# Shaping an antibody against the LexA repressor

The starting design is an antibody Fv set against the LexA repressor from Bacillota, with its heavy chain over a target loop and its light chain along the neighbouring helices.

Target: MHNILTKKQREVLEIIENLMNAKGFAPTVREIRDAVHLASVSTVYTHMEKLKEKGYITWEPSQPRTLRILKTAS

Starting design: VH: QVQLQQSGPGLVKPSQTLSLTCGISGDSINAKYTLWNWLRQSPSRGLEWLGRTRYGSGWANDYAVSMKSRITINPDTSRNQFSLQLNSVTPEDTAVYYCARQSLDADDDTDILRFVWGRGTLVTVSS VL: QSVLTQPPSASGTPGQRVTISCSGSSSKYGIFLVNWYQQVPGKPPKLLIYYNNKRPSGVSDRFSGSKSGTSASLAISGLQSEDEADYYCEAIVTLINFEVFGGGTKLTVL

Computed backbone of the complex, before any changes:
Amino acid sequence: MHNILTKKQREVLEIIENLMNAKGFAPTVREIRDAVHLASVSTVYTHMEKLKEKGYITWEPSQPRTLRILKTAS
Amino acid sequence: QVQLQQSGPGLVKPSQTLSLTCGISGDSINAKYTLWNWLRQSPSRGLEWLGRTRYGSGWANDYAVSMKSRITINPDTSRNQFSLQLNSVTPEDTAVYYCARQSLDADDDTDILRFVWGRGTLVTVSS
Amino acid sequence: QSVLTQPPSASGTPGQRVTISCSGSSSKYGIFLVNWYQQVPGKPPKLLIYYNNKRPSGVSDRFSGSKSGTSASLAISGLQSEDEADYYCEAIVTLINFEVFGGGTKLTVL
Repeated sequence: MHNILTKKQREVLEIIENLMNAKGFAPTVREIRDAVHLASVSTVYTHMEKLKEKGYITWEPSQPRTLRILKTAS
Repeated sequence: QVQLQQSGPGLVKPSQTLSLTCGISGDSINAKYTLWNWLRQSPSRGLEWLGRTRYGSGWANDYAVSMKSRITINPDTSRNQFSLQLNSVTPEDTAVYYCARQSLDADDDTDILRFVWGRGTLVTVSS
Repeated sequence: QSVLTQPPSASGTPGQRVTISCSGSSSKYGIFLVNWYQQVPGKPPKLLIYYNNKRPSGVSDRFSGSKSGTSASLAISGLQSEDEADYYCEAIVTLINFEVFGGGTKLTVL
């Protein structure tokens, strides 16, 4: 139960997967915001932190385009 | 300013290999967060993305599923260019072929550089 | 045939507003990060709109883009004779996972 995704968290994860597949590089937070039509990058970060806590993604905070998928939304 | 110069034959016989080259000026082929694409355009199917090459921790290629069995895209860093080879062509491969640069750099302040197209090369597949 | 559907043609008279639609061919095809290109015959496509609604510098504010759900639209206001061209949408499509182009729309200025 602890790893159940909310609807928005699943949407964000699916967008990250689609962007990586479509572009071949990890997306930026700005690119994710635009793709999910959220108003701010801070909201995107909140969803990403939850996905990281649940073991779906990780990244290096000080390095661009280092987001990685550890577990797919399946 | 980034410019793309395409070269290659305009006529190819059925069952042979289509080969094109795209030279790059004003940028390096191994520029960060940059995608080097091949596309084509025909009256019957419009614009189609064929594939790309990109440089990260090493060279990587991505190909359209419909093309994957026939297509090869190769970077050439010494000549600052990339090539397209499409095997076993048929008349349905007749099209104008474009190379295109797409930059994913979030700090790019000139939006015109995000997607730069070559001039196009008409390739006719006919006996 | 195209996963992204555009009307094959559109027309308007100078000064009018014309819209061109782009949608997934099925309701299950979500589209995102929509780009629009203008292509004058004999020339390569030119980027008009990227990331749904952003204009590159040098593109007239007569061009605007929008996206809602599985559909996107390019609007051209104050139509001019030089706007006569082919217009293509391009998007990332769910289930396909690659950039996909629409079939194109031929705009005629009457």

Numbering runs sequentially along each chain rather than following an antibody scheme. Every structure and outcome here is computed, and none is measured.

Heavy-chain Y33, L35, R54 and L104 surround target F25. Light-chain F32 and L33 cover target I15, N18, L19 and A35, while light-chain K54 and E99 pair with target D34 and K23, respectively.

## Trial 1

Q: Heavy-chain T34 grazes target F25, and heavy-chain R54 touches F25 and hydrogen-bonds to the G24 backbone. Do T to Y at position 34 and R to L at position 54 weaken or strengthen the association?

A: They are predicted to weaken it, and no reliable pose emerges. Leucine cannot make arginine's hydrogen bond, though either mutation could be responsible.

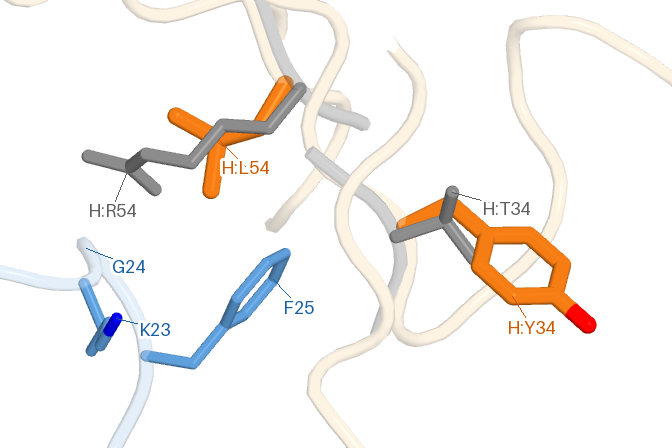
Heavy-chain R54L and T34Y overlaid on the earlier pose near target K23, G24 and F25, with old side chains gray, new ones orange and target residues blue. Here and below, any dashes link polar atoms that lie close in one sampled model; only those that persist from model to model count as bonds in the text.

## Trial 2

Q: Heavy-chain L35 and L104 lie against target K23 and F25, heavy-chain A106 has no steady partner, and light-chain I92 touches target A22. What happens to the grip with heavy-chain L to M at position 35, L to E at 104 and A to Q at 106, plus light-chain I to D at 92?

A: The modelled grip weakens, and the pose becomes uncertain. Putting charges at two nonpolar contacts may be the cost.

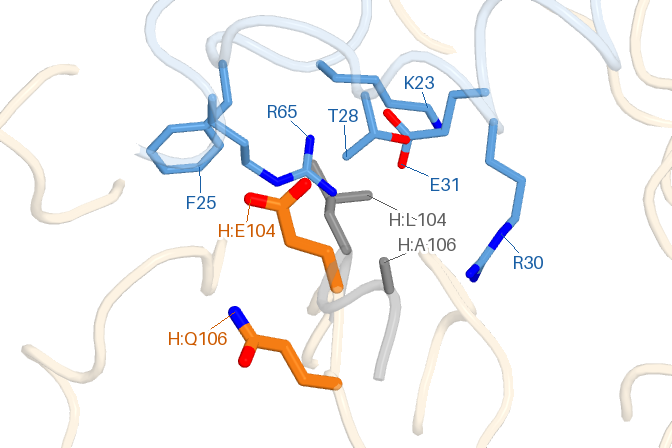
Heavy-chain L104E and A106Q overlaid on the earlier pose near target K23, F25 and R65.

## Trial 3

Q: Light-chain E99 forms a salt bridge with target K23. Is E to P at position 99 a good or bad idea?

A: A good idea: predicted affinity rises, and this becomes the working design. Proline only brushes target N21, and the salt bridges to K23 and D34 go, but light-chain Y51 gains target L19 and A35. Proline may favor a loop shape that seats the light chain better.

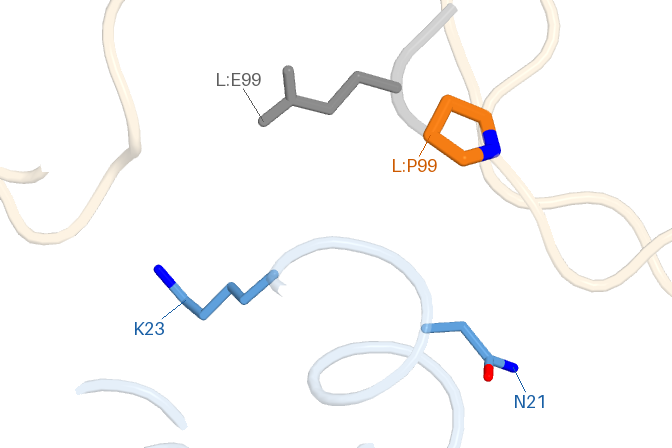
Light-chain E99P beside target N21 and K23.

## Trial 4

Q: Heavy-chain R54 bonds to target G24 and heavy-chain I112 grazes K23; light-chain F32 meets target E14 and N18, and light-chain N97 grazes N21. How does the association respond to heavy-chain R to Y at position 54 and I to F at 112, with light-chain F to W at 32 and N to D at 97?

A: It is predicted to weaken sharply, with no dependable pose. The larger rings may crowd the interface, and arginine's backbone bond is again removed.

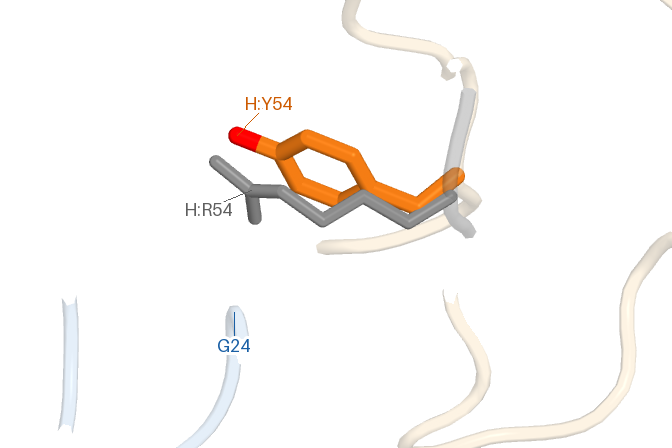
Heavy-chain R54Y overlaid on the earlier pose beside target G24.

## Trial 5

Q: Light-chain L33 rests on target N18 and L19, and light-chain N53 skims H37. Do L to P at position 33 and N to T at position 53 loosen or tighten the grip?

A: They loosen it greatly in the prediction, leaving the pose unresolved. Proline could distort the loop and remove leucine's nonpolar reach, but its effect is not isolated.

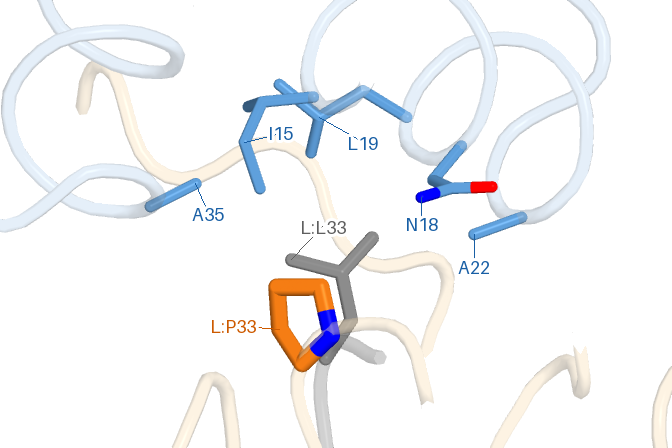
Light-chain L33P overlaid on the earlier pose near target N18, L19 and A35.

## Trial 6

Q: Heavy-chain T110 has no steady contact, light-chain F32 touches target E14 and N18, and light-chain Y51 meets L19, D34, A35 and H37. Is heavy-chain T to D at position 110, with light-chain F to L at 32 and Y to R at 51, good or bad for binding?

A: Good: computed affinity rises, and all three join the working design. The pose shifts. Heavy-chain D110 pairs with target R30, light-chain L32 covers I15, N18 and L19, and light-chain R51 pairs with D34. These charge matches seem to outweigh R51's closeness to positive target R30 and R33.

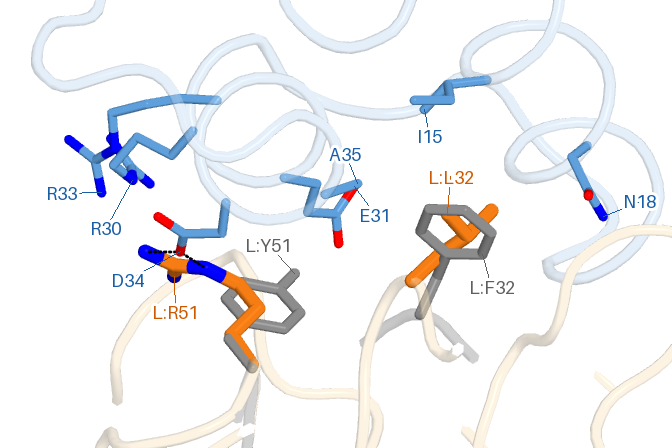
Light-chain Y51R and F32L, with the old binder overlaid on the new pose, near target I15, N18, R30, R33 and D34.

## Trial 7

Q: Heavy-chain G56 makes no lasting contact, and light-chain N97 leans on target N21. Do G to H at position 56 and N to P at position 97 weaken or strengthen the association?

A: They are predicted to strengthen it, and both are kept. The histidine has no steady partner and the proline only grazes target N21 and A22, so contacts do not explain the gain.

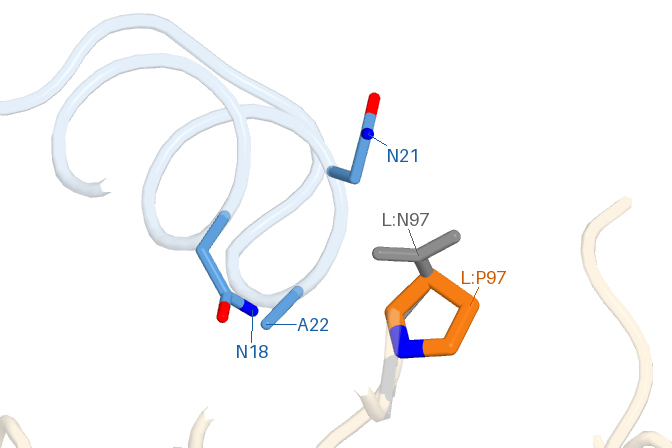
Light-chain N97P beside target N18, N21 and A22.

## Trial 8

Q: Heavy-chain L113 touches target F25, light-chain T94 skims N18, and heavy-chain G58 and light-chain G30 lack steady partners. How does the grip change with heavy-chain G to R at position 58 and L to E at 113, plus light-chain G to R at 30 and T to S at 94?

A: The modelled grip tightens, and all four carry forward. Heavy-chain E113 pairs with target K23, despite negative E31 nearby. Light-chain R30 pairs with target E11 and bonds to the V36 backbone. These charge pairs plausibly help, since the other two mutations add no direct contact.

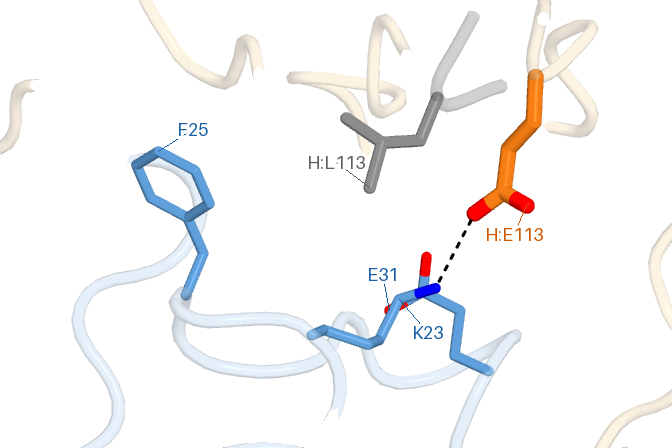
Heavy-chain L113E near target K23, F25 and E31.

## Trial 9

Q: Heavy-chain A106 brushes target P64 and R65, and light-chain I92 nestles against L19, A22 and K23. Are A to S at position 106 and I to V at position 92 a good or bad idea?

A: A bad idea, as predicted binding drops. Serine meets target P64, but the shorter valine misses K23, possibly leaving that patch underfilled.

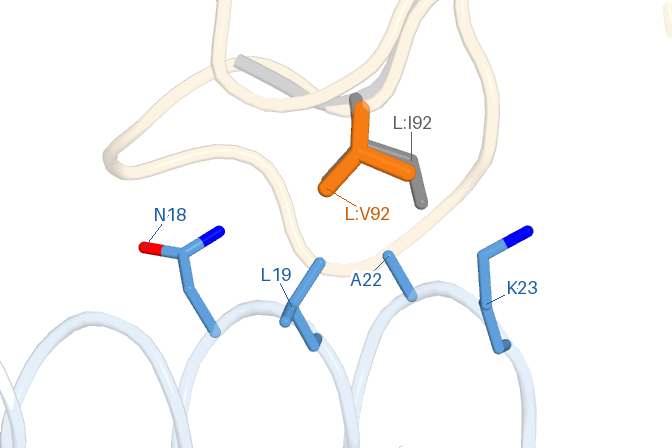
Light-chain I92V near target L19, A22 and K23.

## Trial 10

Q: Light-chain L33 spans target L19, D34 and A35. Does L to I at position 33 weaken or strengthen the association?

A: It is predicted to weaken it. Isoleucine keeps target D34 and A35 but loses L19. It branches closer to the backbone than leucine, so shape probably matters here as well as hydrophobicity.

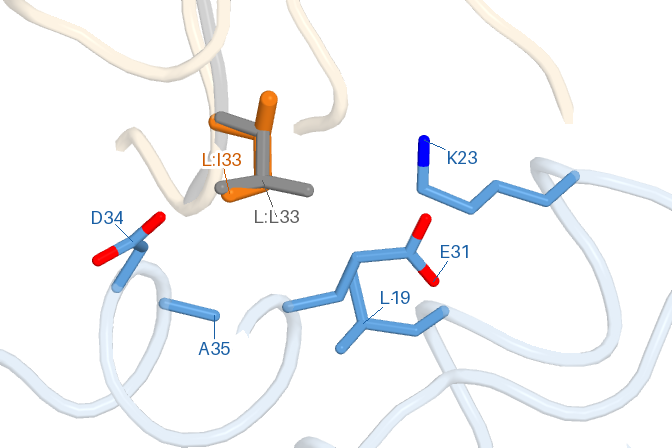
Light-chain L33I near target L19, D34 and A35.

## Trial 11

Q: Light-chain L95 hydrogen-bonds to target N18 through its own backbone. Does L to N at position 95 loosen or tighten the grip?

A: Neither: the computed grip is essentially unchanged, and the mutation is set aside. The bond persists, presumably because it does not need the side chain.

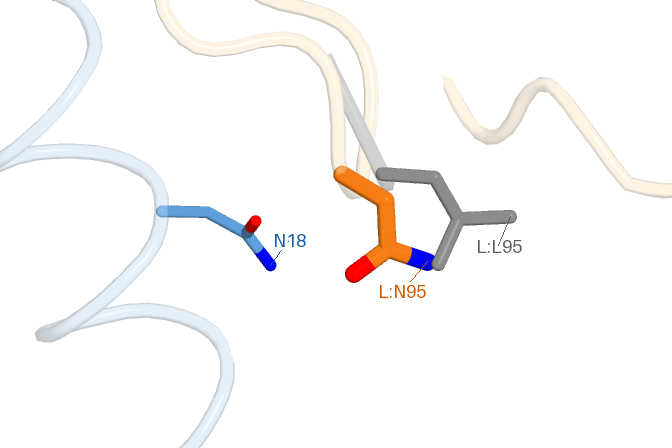
Light-chain L95N beside target N18.

## Trial 12

Q: Heavy-chain L35 touches target F25, and light-chain S94 grazes N18. Are L to M at position 35 and S to Q at position 94 good or bad for binding?

A: Bad: modelled binding falls. Methionine adds target K23, and glutamine skims E14, I15 and N18, so the contacts leave the loss unexplained.

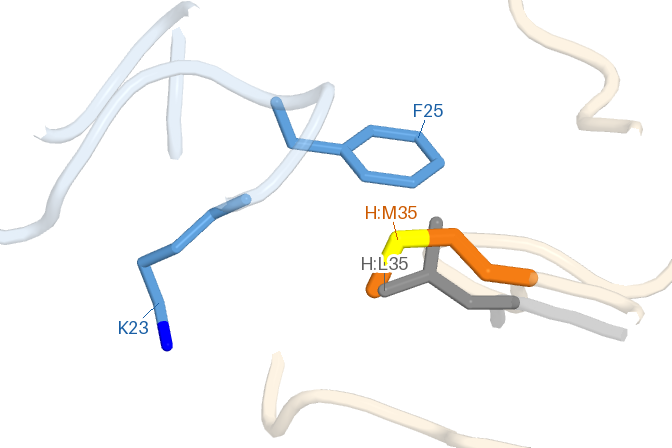
Heavy-chain L35M beside target K23 and F25.

## Trial 13

Q: Heavy-chain L104 lies against target K23, F25 and R65, heavy-chain D107 grazes T28, and light-chain R51 pairs with D34. How does the association fare with heavy-chain L to Q at position 104 and D to L at 107, plus light-chain R to Y at 51?

A: It is expected to weaken. Glutamine and tyrosine both hydrogen-bond to target K23, and the new leucine finds no partner. The salt bridges from light-chain R51 and heavy-chain E113 vanish, and neutral bonds may be poor compensation.

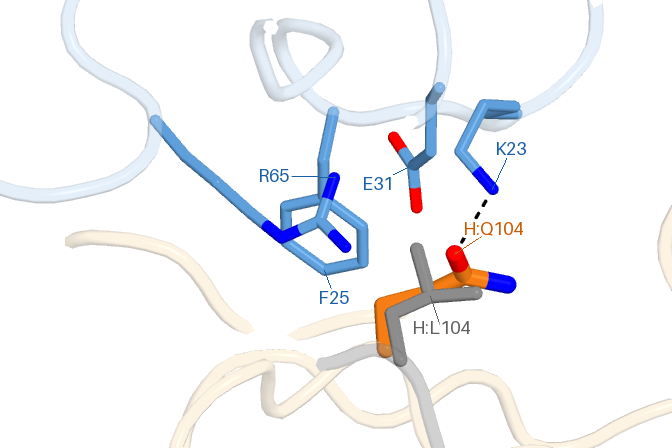
Heavy-chain L104Q near target K23, F25 and R65.

## Trial 14

Q: Heavy-chain R52 hydrogen-bonds to the backbone of target N21 and A22. Does R to W at position 52 loosen or tighten the grip?

A: Neither, by prediction, so arginine stays. Tryptophan settles against target G24, perhaps offsetting the lost bonds.

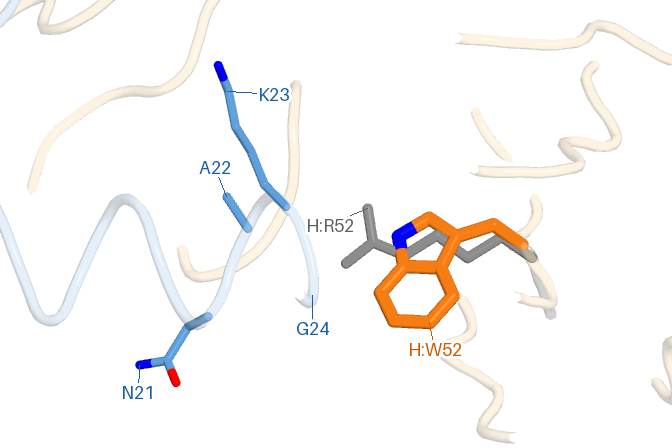
Heavy-chain R52W near target N21, A22 and G24.

## Trial 15

Q: Heavy-chain Q102 has no steady contact, and the backbone of light-chain L95 bonds to target N18. Are Q to D at position 102 and L to N at position 95 a good or bad idea?

A: A good idea: predicted affinity rises, and both enter the working design. Heavy-chain D102 takes over from E113 in pairing with target K23, while light-chain N95 keeps its backbone bond. Since asparagine alone was neutral, aspartate probably supplies the gain.

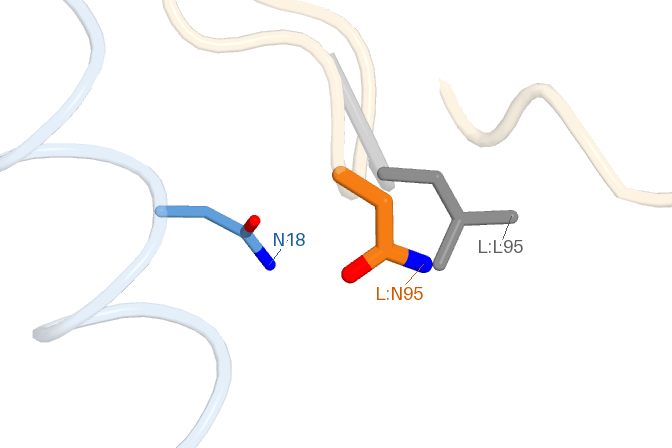
Light-chain L95N beside target N18.

## Trial 16

Q: Heavy-chain D105 bonds to target R65 through its own backbone. Does D to E at position 105 weaken or strengthen the association?

A: It is predicted to do neither, so aspartate remains. Glutamate preserves both the charge and the backbone bond, which may be why little changes.

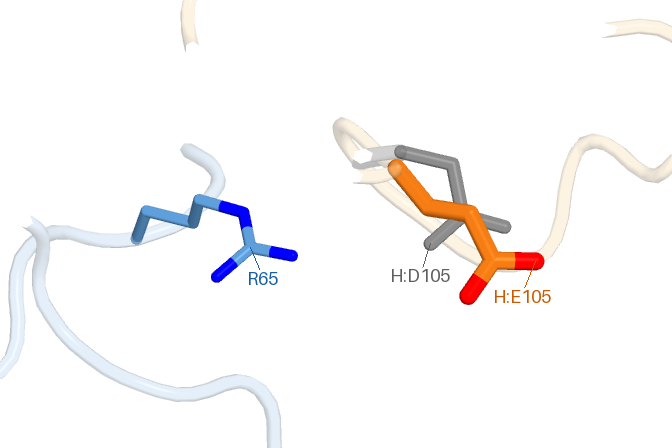
Heavy-chain D105E beside target R65.

## What the target wants

The best design comes from trial 15. It has a confidently modelled interface and is predicted to bind far better than the start.

Final design: VH: QVQLQQSGPGLVKPSQTLSLTCGISGDSINAKYTLWNWLRQSPSRGLEWLGRTRYHSRWANDYAVSMKSRITINPDTSRNQFSLQLNSVTPEDTAVYYCARDSLDADDDDDIERFVWGRGTLVTVSS VL: QSVLTQPPSASGTPGQRVTISCSGSSSKYRILLVNWYQQVPGKPPKLLIYRNNKRPSGVSDRFSGSKSGTSASLAISGLQSEDEADYYCEAIVSNIPFPVFGGGTKLTVL

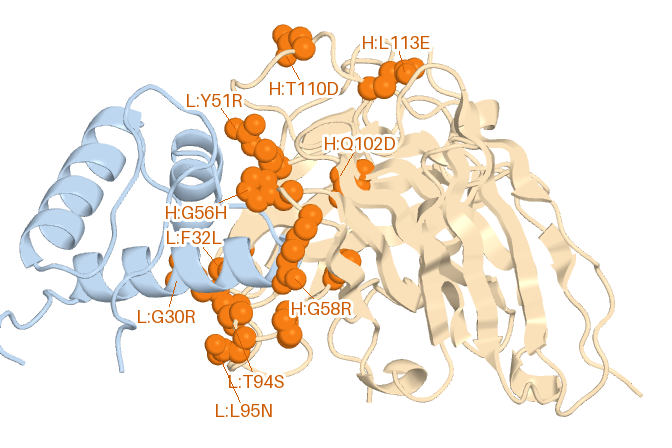
The final complex, with the target pale blue, the binder pale orange and side chains that differ from the start as orange spheres.

The predictions favor a nonpolar centre: heavy-chain Y33, L35 and L104 around target F25, and light-chain L33 and I92 against target L19. They also favor complementary charges, with heavy-chain D102 facing target K23, light-chain R51 and K54 facing D34, and light-chain R30 facing E11. Proline suits light-chain position 99, while heavy-chain 105 and light-chain 95, which bond through their backbones, tolerate the substitutions tried.

The predictions disfavor isoleucine at light-chain 33. With less certainty, because these mutations came in groups, they also disfavor proline there, replacing heavy-chain R54 or L35, polar residues at heavy-chain 104, and shortening or charging light-chain I92.